Substitutions in a minibinder against an SH3b domain-containing protein

The target is an SH3b domain-containing protein from Sphingomonadaceae.

Target sequence: MTRWAVLLLMLAAPAAAQEAEDVQYWASISSGEALMRTGPGKTYPATWKYQRRDLPVRITQRYDNWRKITDPDGETGWMAVALLSERRTGMIRGDEAVPLYVTPDFEAPIRYRAEPGVVGKLDECNGTFCLMVMDDSRDGWVSQDVLWGVDPGETFE

Starting binder: SEEEEIEKLLKKLKPVMLEALKKGLSVEEFKKEVEEALKKSKVSEEDKKEILEEVLKLYAKSKKGWKIALMFL

Predicted structure:
Amino acid sequence: MTRWAVLLLMLAAPAAAQEAEDVQYWASISSGEALMRTGPGKTYPATWKYQRRDLPVRITQRYDNWRKITDPDGETGWMAVALLSERRTGMIRGDEAVPLYVTPDFEAPIRYRAEPGVVGKLDECNGTFCLMVMDDSRDGWVSQDVLWGVDPGETFE
Amino acid sequence: SEEEEIEKLLKKLKPVMLEALKKGLSVEEFKKEVEEALKKSKVSEEDKKEILEEVLKLYAKSKKGWKIALMFL
């Protein structure tokens, strides 16, 4: 088999198989139940059933109406895009409760403490703190270092 | 074959895990139930060890309350 014939075979493979596109963005699960699958299609087996609306997930690939997600434990798999939203949420990491501040400052008064696994909407991030709003409308500023759902140094309003 | 025996064992363990989650068993309580099923299986001792480790990890993750394992291995 010649060197050019091997090169031609590699070029022909993309035409026969659609490849997933590499992406990088934050999303959240928009359904109270959502399946993660081993591949991008309903014929692929489900590995996990998610039962947490607004759970933040990292999107790393797209293929048709499917997204490759990474969850807070680092599990990866494929989820239908209809079960996902670009709504920004965050989840408290670690094994200890963390302070939520009145203003985005480590010296500010603490308004609440949030347990690990608490999920809330991220209304704003300033590169160090995010304003986190819980389902019961309590809010506070939390360090980005203890969140899953936001990049280090990320800003948005 | 060893592969066939592993597949049989995993099929038996799935309903055990789902029932344990429903009952709220601790990881240690669930471990005892898995060990009982392993005693009855024809799977090698080396593979029993790996299966126990993996099944306990899936159980612990499922107990966090935001996802449930649907598939072993």

All structures and binding effects described here are predicted by computation, and none has been measured.

Our first mutant carries L58R, in the binder's third helix, where the leucine rests against target W48. Should we consider it a downgrade from the parent, the best design so far?

Result: No, it is a predicted upgrade, and it becomes the parent. The arginine only grazes W48, so closer packing does not explain the gain. A long, polar side chain may simply suit this position better.

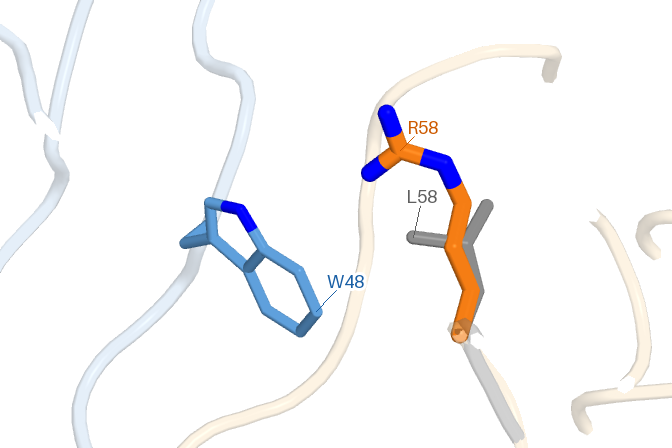
L58R beside target W48, with the old side chain gray, the new one orange and target residues blue. Only one of the repeated predictions is pictured each time, with dashes for its possible hydrogen bonds; the discussion ignores those that don't recur across predictions.

Binder I51, in the third helix, lies against target W4, while G65, in the following loop, brushes target Q51. How would binding shift with I51Y and G65N?

Result: It is predicted to weaken greatly, so the parent stays. No reliable bound structure emerges. The loop may need glycine's backbone freedom, or tyrosine may be too bulky, but we cannot separate the two.

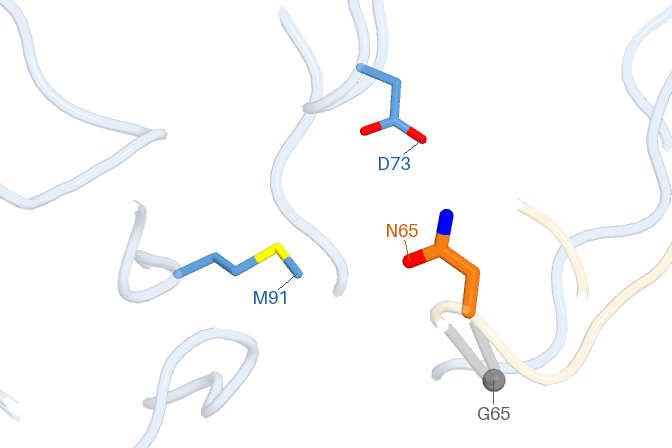
G65N laid onto the parent's pose, with target D73 and M91.

Binder W66 sits in that loop, nestled among target Y50, R52, L55, D71, P72, D73 and M91, its backbone hydrogen-bonded to that of target Q51. M71, in the binder's tail, touches target T47. What is your call on W66G with M71L: keep, cut or indifferent?

Result: Cut; predicted binding is far worse, and the binder cannot be placed with confidence. Losing the broad tryptophan ring is the likelier cause, though M71L may contribute.

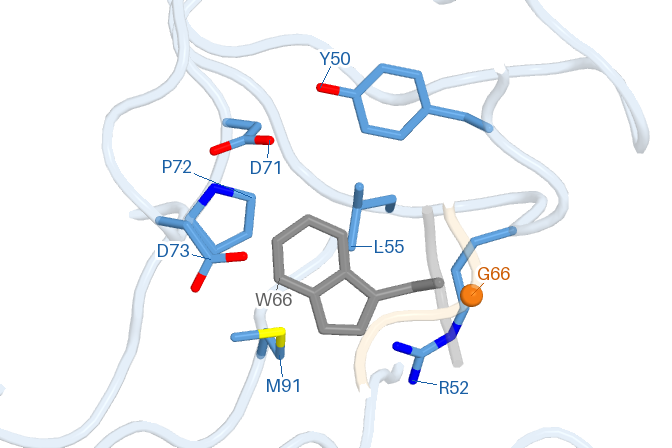
W66G among target Y50, R52, L55, D71, P72, D73 and M91.

In the binder's first helix, E3 has no lasting contact and L10 skims target W4. In its third, K64 forms a salt bridge with target D73. Are E3F, L10F and K64A likely to make the binder stickier?

Result: No, it is predicted to be less sticky, and we retain the parent. F3 meets target L7 and L8, and F10 meets target W4. Binder E50 and L73 also gain contacts, with target W4 and L8 respectively. A64 loses the salt bridge, however, and the extra greasy contacts may not repay that loss.

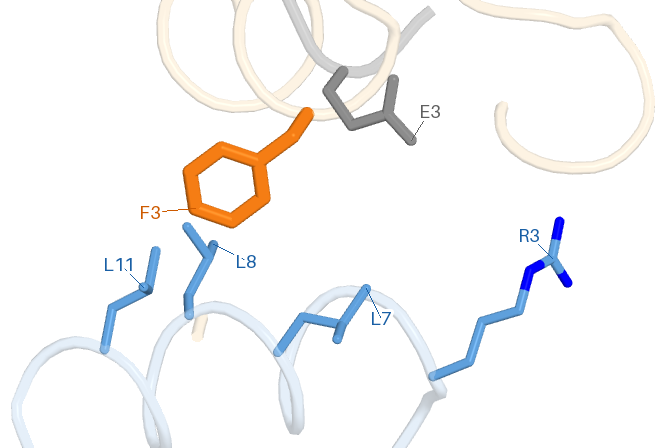
E3F with target R3, L7, L8 and L11.

W66I puts a smaller hydrophobic residue where the binder's tryptophan spans the target patch around Y50, L55 and P72. Is the mutant expected to bind less well than the parent?

Result: Yes, it is predicted to bind far less well, and it is dropped. No dependable complex emerges. This substitution stands alone, which suggests that greasiness is insufficient here: a short, branched side chain cannot cover the same surface as a flat ring system.

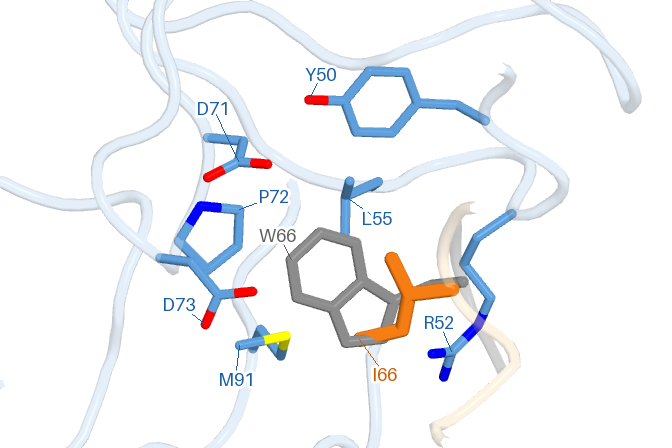
W66I among target Y50, R52, L55, D71, P72, D73 and M91.

Binder K12, in the first helix, makes no consistent contact. K61, in the third, lies against target W48 and D73 and pairs its charge with target E75. After K12E and K61L, how well does the binder bind?

Result: Better than before, by prediction, and both substitutions enter the parent. L61 gives up the salt bridge but sits against all three target residues, while E12 stays unengaged. Leucine may offer W48 a better nonpolar surface, although an indirect benefit from K12E remains possible.

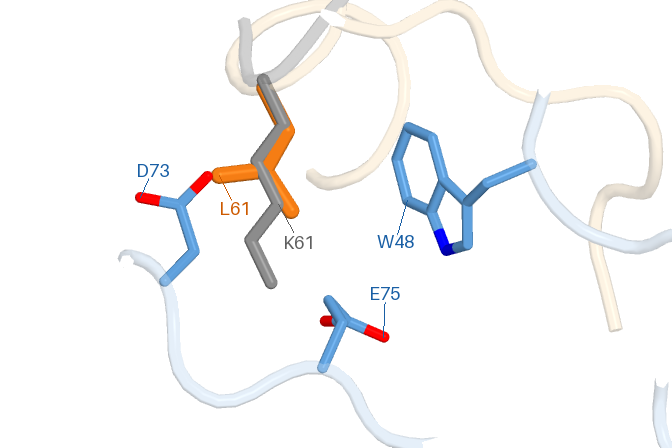
K61L with target W48, D73 and E75.

Now combine E7R, W66I and L73Q. Binder E7, in the first helix, has no regular partner, W66 covers the patch around target Y50, and L73, at the tail's tip, touches target L8. Is this a downgrade?

Result: Yes, a large predicted downgrade, and none of it is kept. R7 finds no partner, and Q73 loses the contact with L8. I66 retains the backbone bond to target Q51 but otherwise meets only target L55. That shrunken footprint could explain much of the loss, given how W66I fares alone.

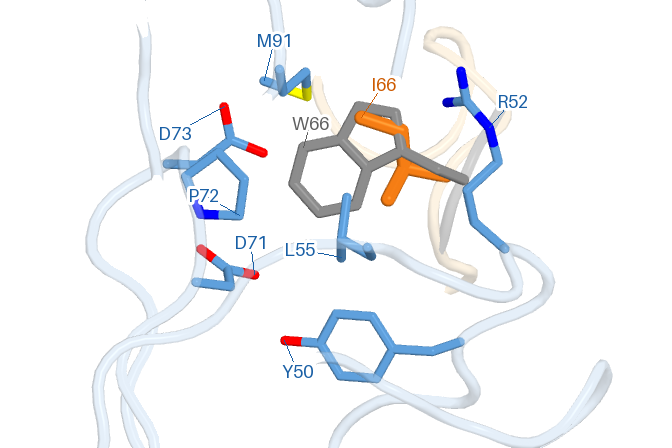
W66I in the triple mutant, with target Y50, R52, L55, D71, P72, D73 and M91.

Binder I6, in the first helix, contacts target W4. K67, in the binder's strand, lies along target W48 and Y50 and forms salt bridges with target D71 and D73. How would I6F with K67P shift binding?

Result: It is expected to weaken sharply, with no trustworthy bound arrangement, and the parent stands. Proline removes the positive charge and fits poorly in most strands, making it the stronger suspect, though I6F is not tested separately.

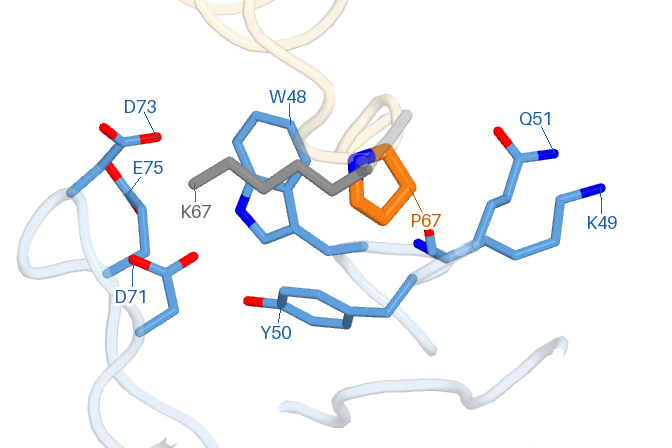
K67P laid onto the parent's pose, with target residues including W48, Y50, D71 and D73.

Next along the binder's strand, I68 makes a backbone hydrogen bond with target K49 and leans on target Q51. Would you keep I68W, cut it or be indifferent?

Result: Cut it; computed binding worsens greatly. Yet W68 preserves both interactions and adds a hydrogen bond to Q51, so the contacts do not explain the result. Perhaps the large ring is awkward to accommodate beside the paired strands.

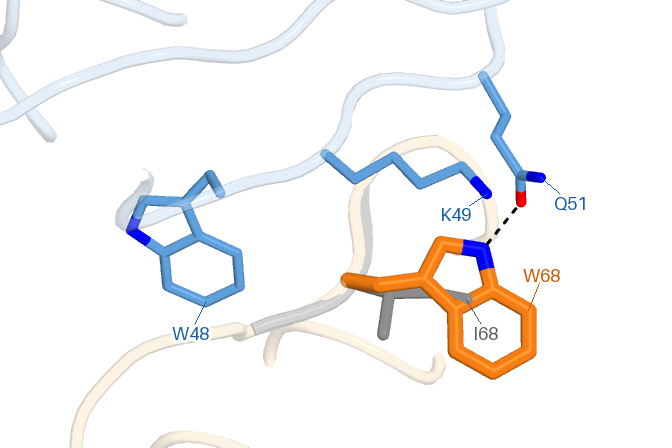
I68W with target W48, K49 and Q51.

Consider L61Q, I68A and F72G. Binder L61 touches target W48, D73 and E75, I68 touches target K49 and Q51, and F72, in the tail, just reaches target W4. Is this mutant likely to be stickier?

Result: No, it is modelled as less sticky and is set aside. Q61 keeps its neighbours and adds a hydrogen bond to E75. A68 keeps its backbone bond but leaves Q51, and G72 has no lasting contact. Binder M71 also loses target A46 and T47, and binder D47 loses its salt bridge to target R3. Thinner packing along the strand and tail may be responsible, but no single substitution can be blamed.

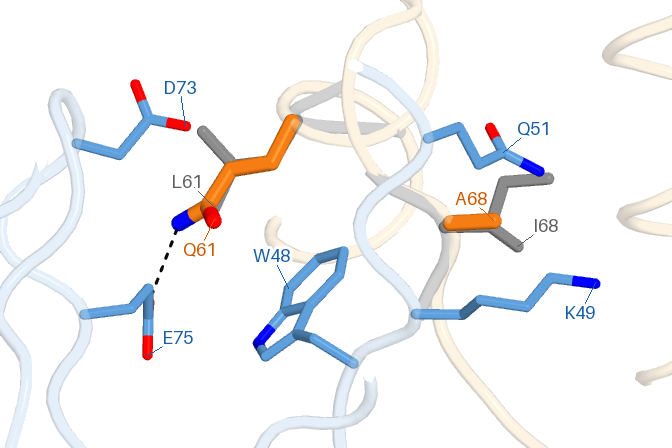
L61Q and I68A with target W48, K49, Q51, D73 and E75.

K67W and A69W place two large rings in the binder's strand. Both old residues touch target W48, and K67 also engages target Y50, D71 and D73. Would one anticipate a drop in predicted binding?

Result: Yes, predicted binding falls steeply, and neither substitution is retained. The mutant has no convincing placement on the target. Lost salt bridges and crowding around W48 are both plausible causes.

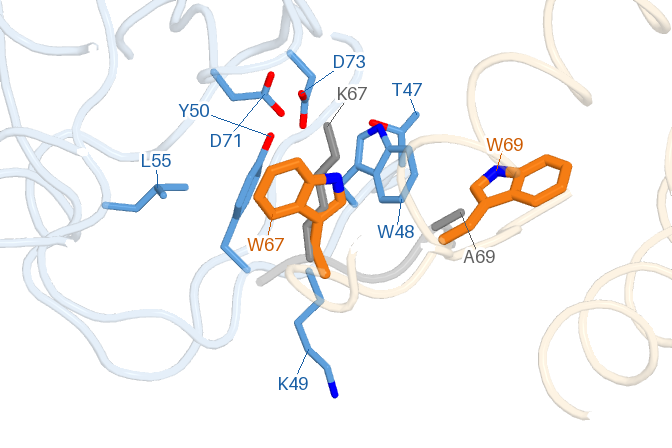
K67W and A69W with target residues including W48, Y50, D71 and D73.

Binder E46, in the third helix, makes glancing contact with target R3, and L73 rests on target L8. How well does the binder bind after E46K and L73Q?

Result: Less well, the prediction says, so the parent is unchanged. K46 has no steady partner, and Q73 only brushes target A46. Binder I6 and I51 both lose target W4, and binder D47 loses target R3. The new lysine might repel R3, while glutamine removes a hydrophobic contact.

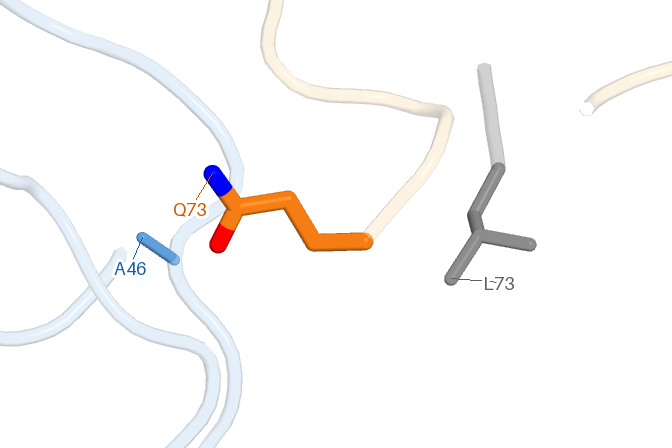
L73Q with target A46, the parent laid onto the new pose.

Take L73Q by itself, again replacing the tail leucine that meets target L8. Should we count it as a downgrade?

Result: Yes, a predicted downgrade, and leucine stays. Q73 leaves L8 and only skims target P45 and T47. This substitution is therefore costly even without E46K, possibly because a polar amide is a poor match for a leucine surface.

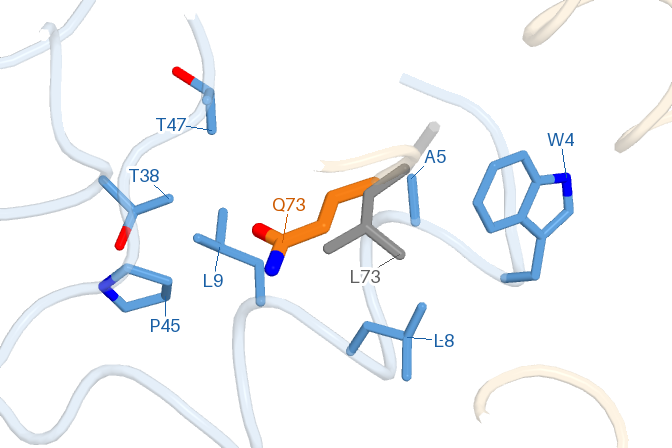
L73Q with target residues including L8, P45 and T47.

Binder K57, in the third helix, scarcely reaches target E75. How would binding shift if the binder took on K57R?

Result: It is expected to stay about the same, and the parent remains. R57 forms a salt bridge with E75, but the one between binder D47 and target R3 disappears. The two changes may offset each other, or the new pair may be worth little in water.

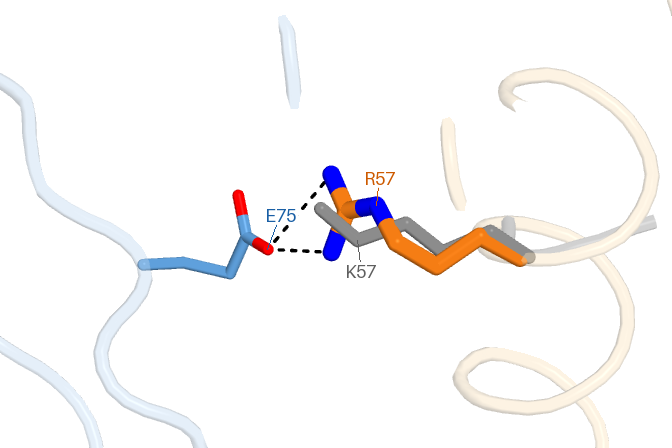
K57R with target E75.

Return to the binder's loop residue G65, lightly touching target Q51, and strand residue K67, which engages target W48, Y50, D71 and D73. What is your call on G65L with K67F?

Result: Cut; modelled binding is far worse, and no credible complex is found. Phenylalanine could in principle meet the aromatic neighbours, but it cannot pair with the aspartates. Leucine may also restrict the turn into the strand, and either change could account for the loss.

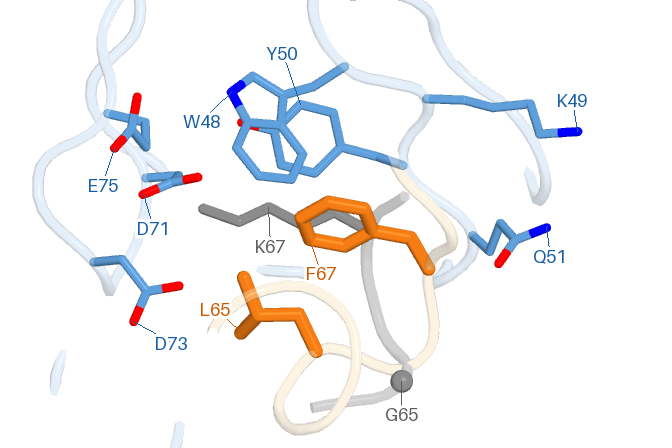
G65L and K67F laid onto the parent's pose, with target residues including W48, Y50, Q51, D71 and D73.

Now take E2Y, K57R and R58K. Binder E2, in the first helix, has no regular contact. In the third helix, K57 grazes target E75, and R58 in this parent lies against target W48. Is the mutant likely to be stickier?

Result: Yes, it is predicted to be stickier, and all three substitutions join the parent. R57 forms a salt bridge with E75, K58 stays against W48, and Y2 remains unengaged. K57R alone makes little difference, so the gain presumably involves the other substitutions or the combination. The contacts do not tell us which.

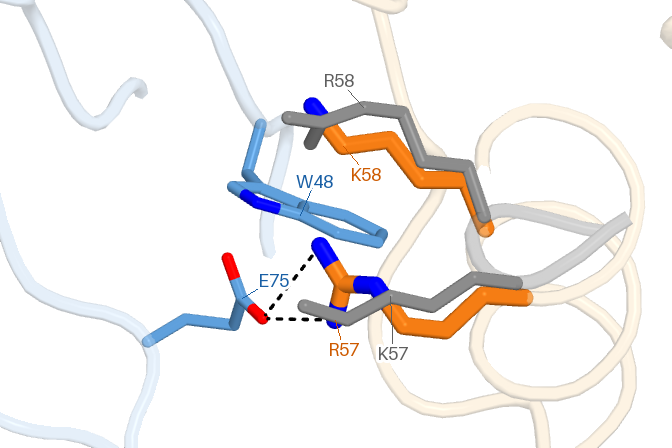
K57R and R58K with target W48 and E75.

In this parent, neither L10 in the first helix nor I51 in the third holds a consistent contact with the target. With L10Q and I51F, is the binder expected to bind less well?

Result: No, comparable binding is predicted, and the pair is not adopted. Neither new residue engages the target, which probably explains the tolerance for changes in polarity and size.

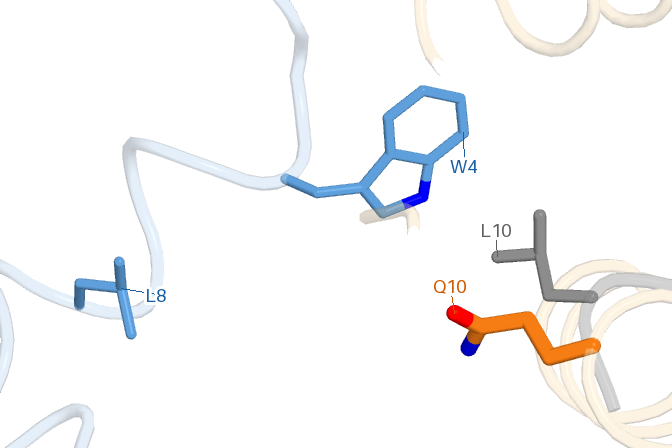
L10Q with target W4 and L8.

Binder W66 still covers the patch around target Y50 and L55, whereas the tail's L73 now has no steady partner. After W66G and L73Q, how well does the binder bind?

Result: Far less well by prediction, so we keep the parent. G66 retains only the backbone bond to target Q51, binder I68 loses its contact with Q51, and Q73 just skims target P45 and A46. L73Q may contribute, but the backbone bond appears unable to make up for the missing ring.

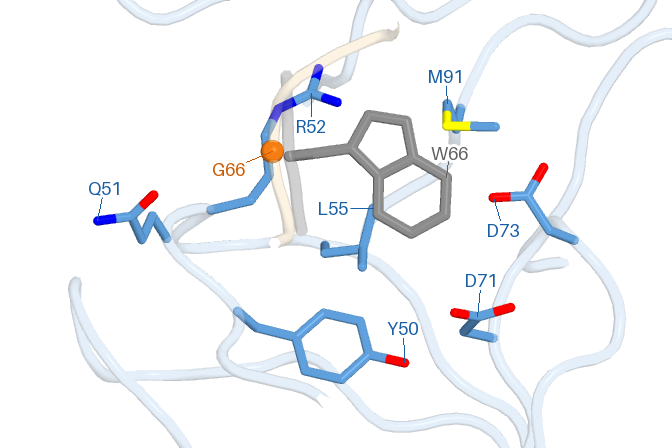
W66G with target Y50, Q51, R52, L55, D71, D73 and M91.

Binder L38 lies in the second helix and has no lasting target contact. Is L38M a downgrade from the parent?

Result: No, it is essentially a lateral move in predicted binding, and it is not carried forward. M38 also stays clear of the target, and swapping similar hydrophobic residues here probably changes little.

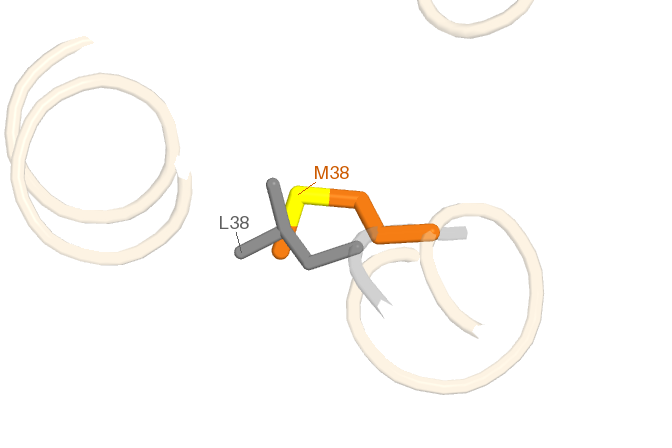
L38M, with no target residue near enough to be drawn.

The best design overall carries E2Y, K12E, K57R, L58K and K61L relative to the start. It is predicted to bind far better than the starting binder, and its interface is modelled with confidence.

Final binder: SYEEEIEKLLKELKPVMLEALKKGLSVEEFKKEVEEALKKSKVSEEDKKEILEEVLRKYALSKKGWKIALMFL

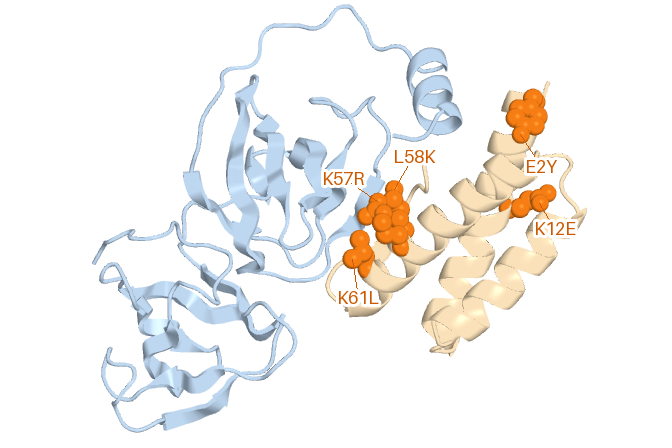
The whole final complex, with the target pale blue, the binder pale orange and side chains that differ from the start as orange spheres.

What, then, does this target want? The predictions favor a short binder strand and its flanking loops, with W66, I68 and L70 making backbone hydrogen bonds to target Q51, K49 and T47 respectively. They favor tryptophan at binder position 66, spread over the patch around target Y50, L55 and P72. Lysine appears to suit position 67, offering a carbon chain to target W48 and Y50 and a positive charge to target D71 and D73, though it is only ever replaced alongside other residues. Moderately sized isoleucine is preferred to tryptophan at 68, and binder A69, L70 and M71 continue the packing along target A46 to K49.

From the binder's third helix, the favored design sets lysine at 58 and leucine at 61 against target W48, and points R57 and K64 toward the acidic target E75 and D73. The predictions argue against shrinking binder W66, putting a bulky ring at 68 or placing glutamine at 73. On the less direct evidence of combined substitutions, they also discourage replacing G65, crowding position 69 or removing the charges at 64 and 67. An extra hydrogen bond, salt bridge or greasy contact does not by itself ensure better predicted binding.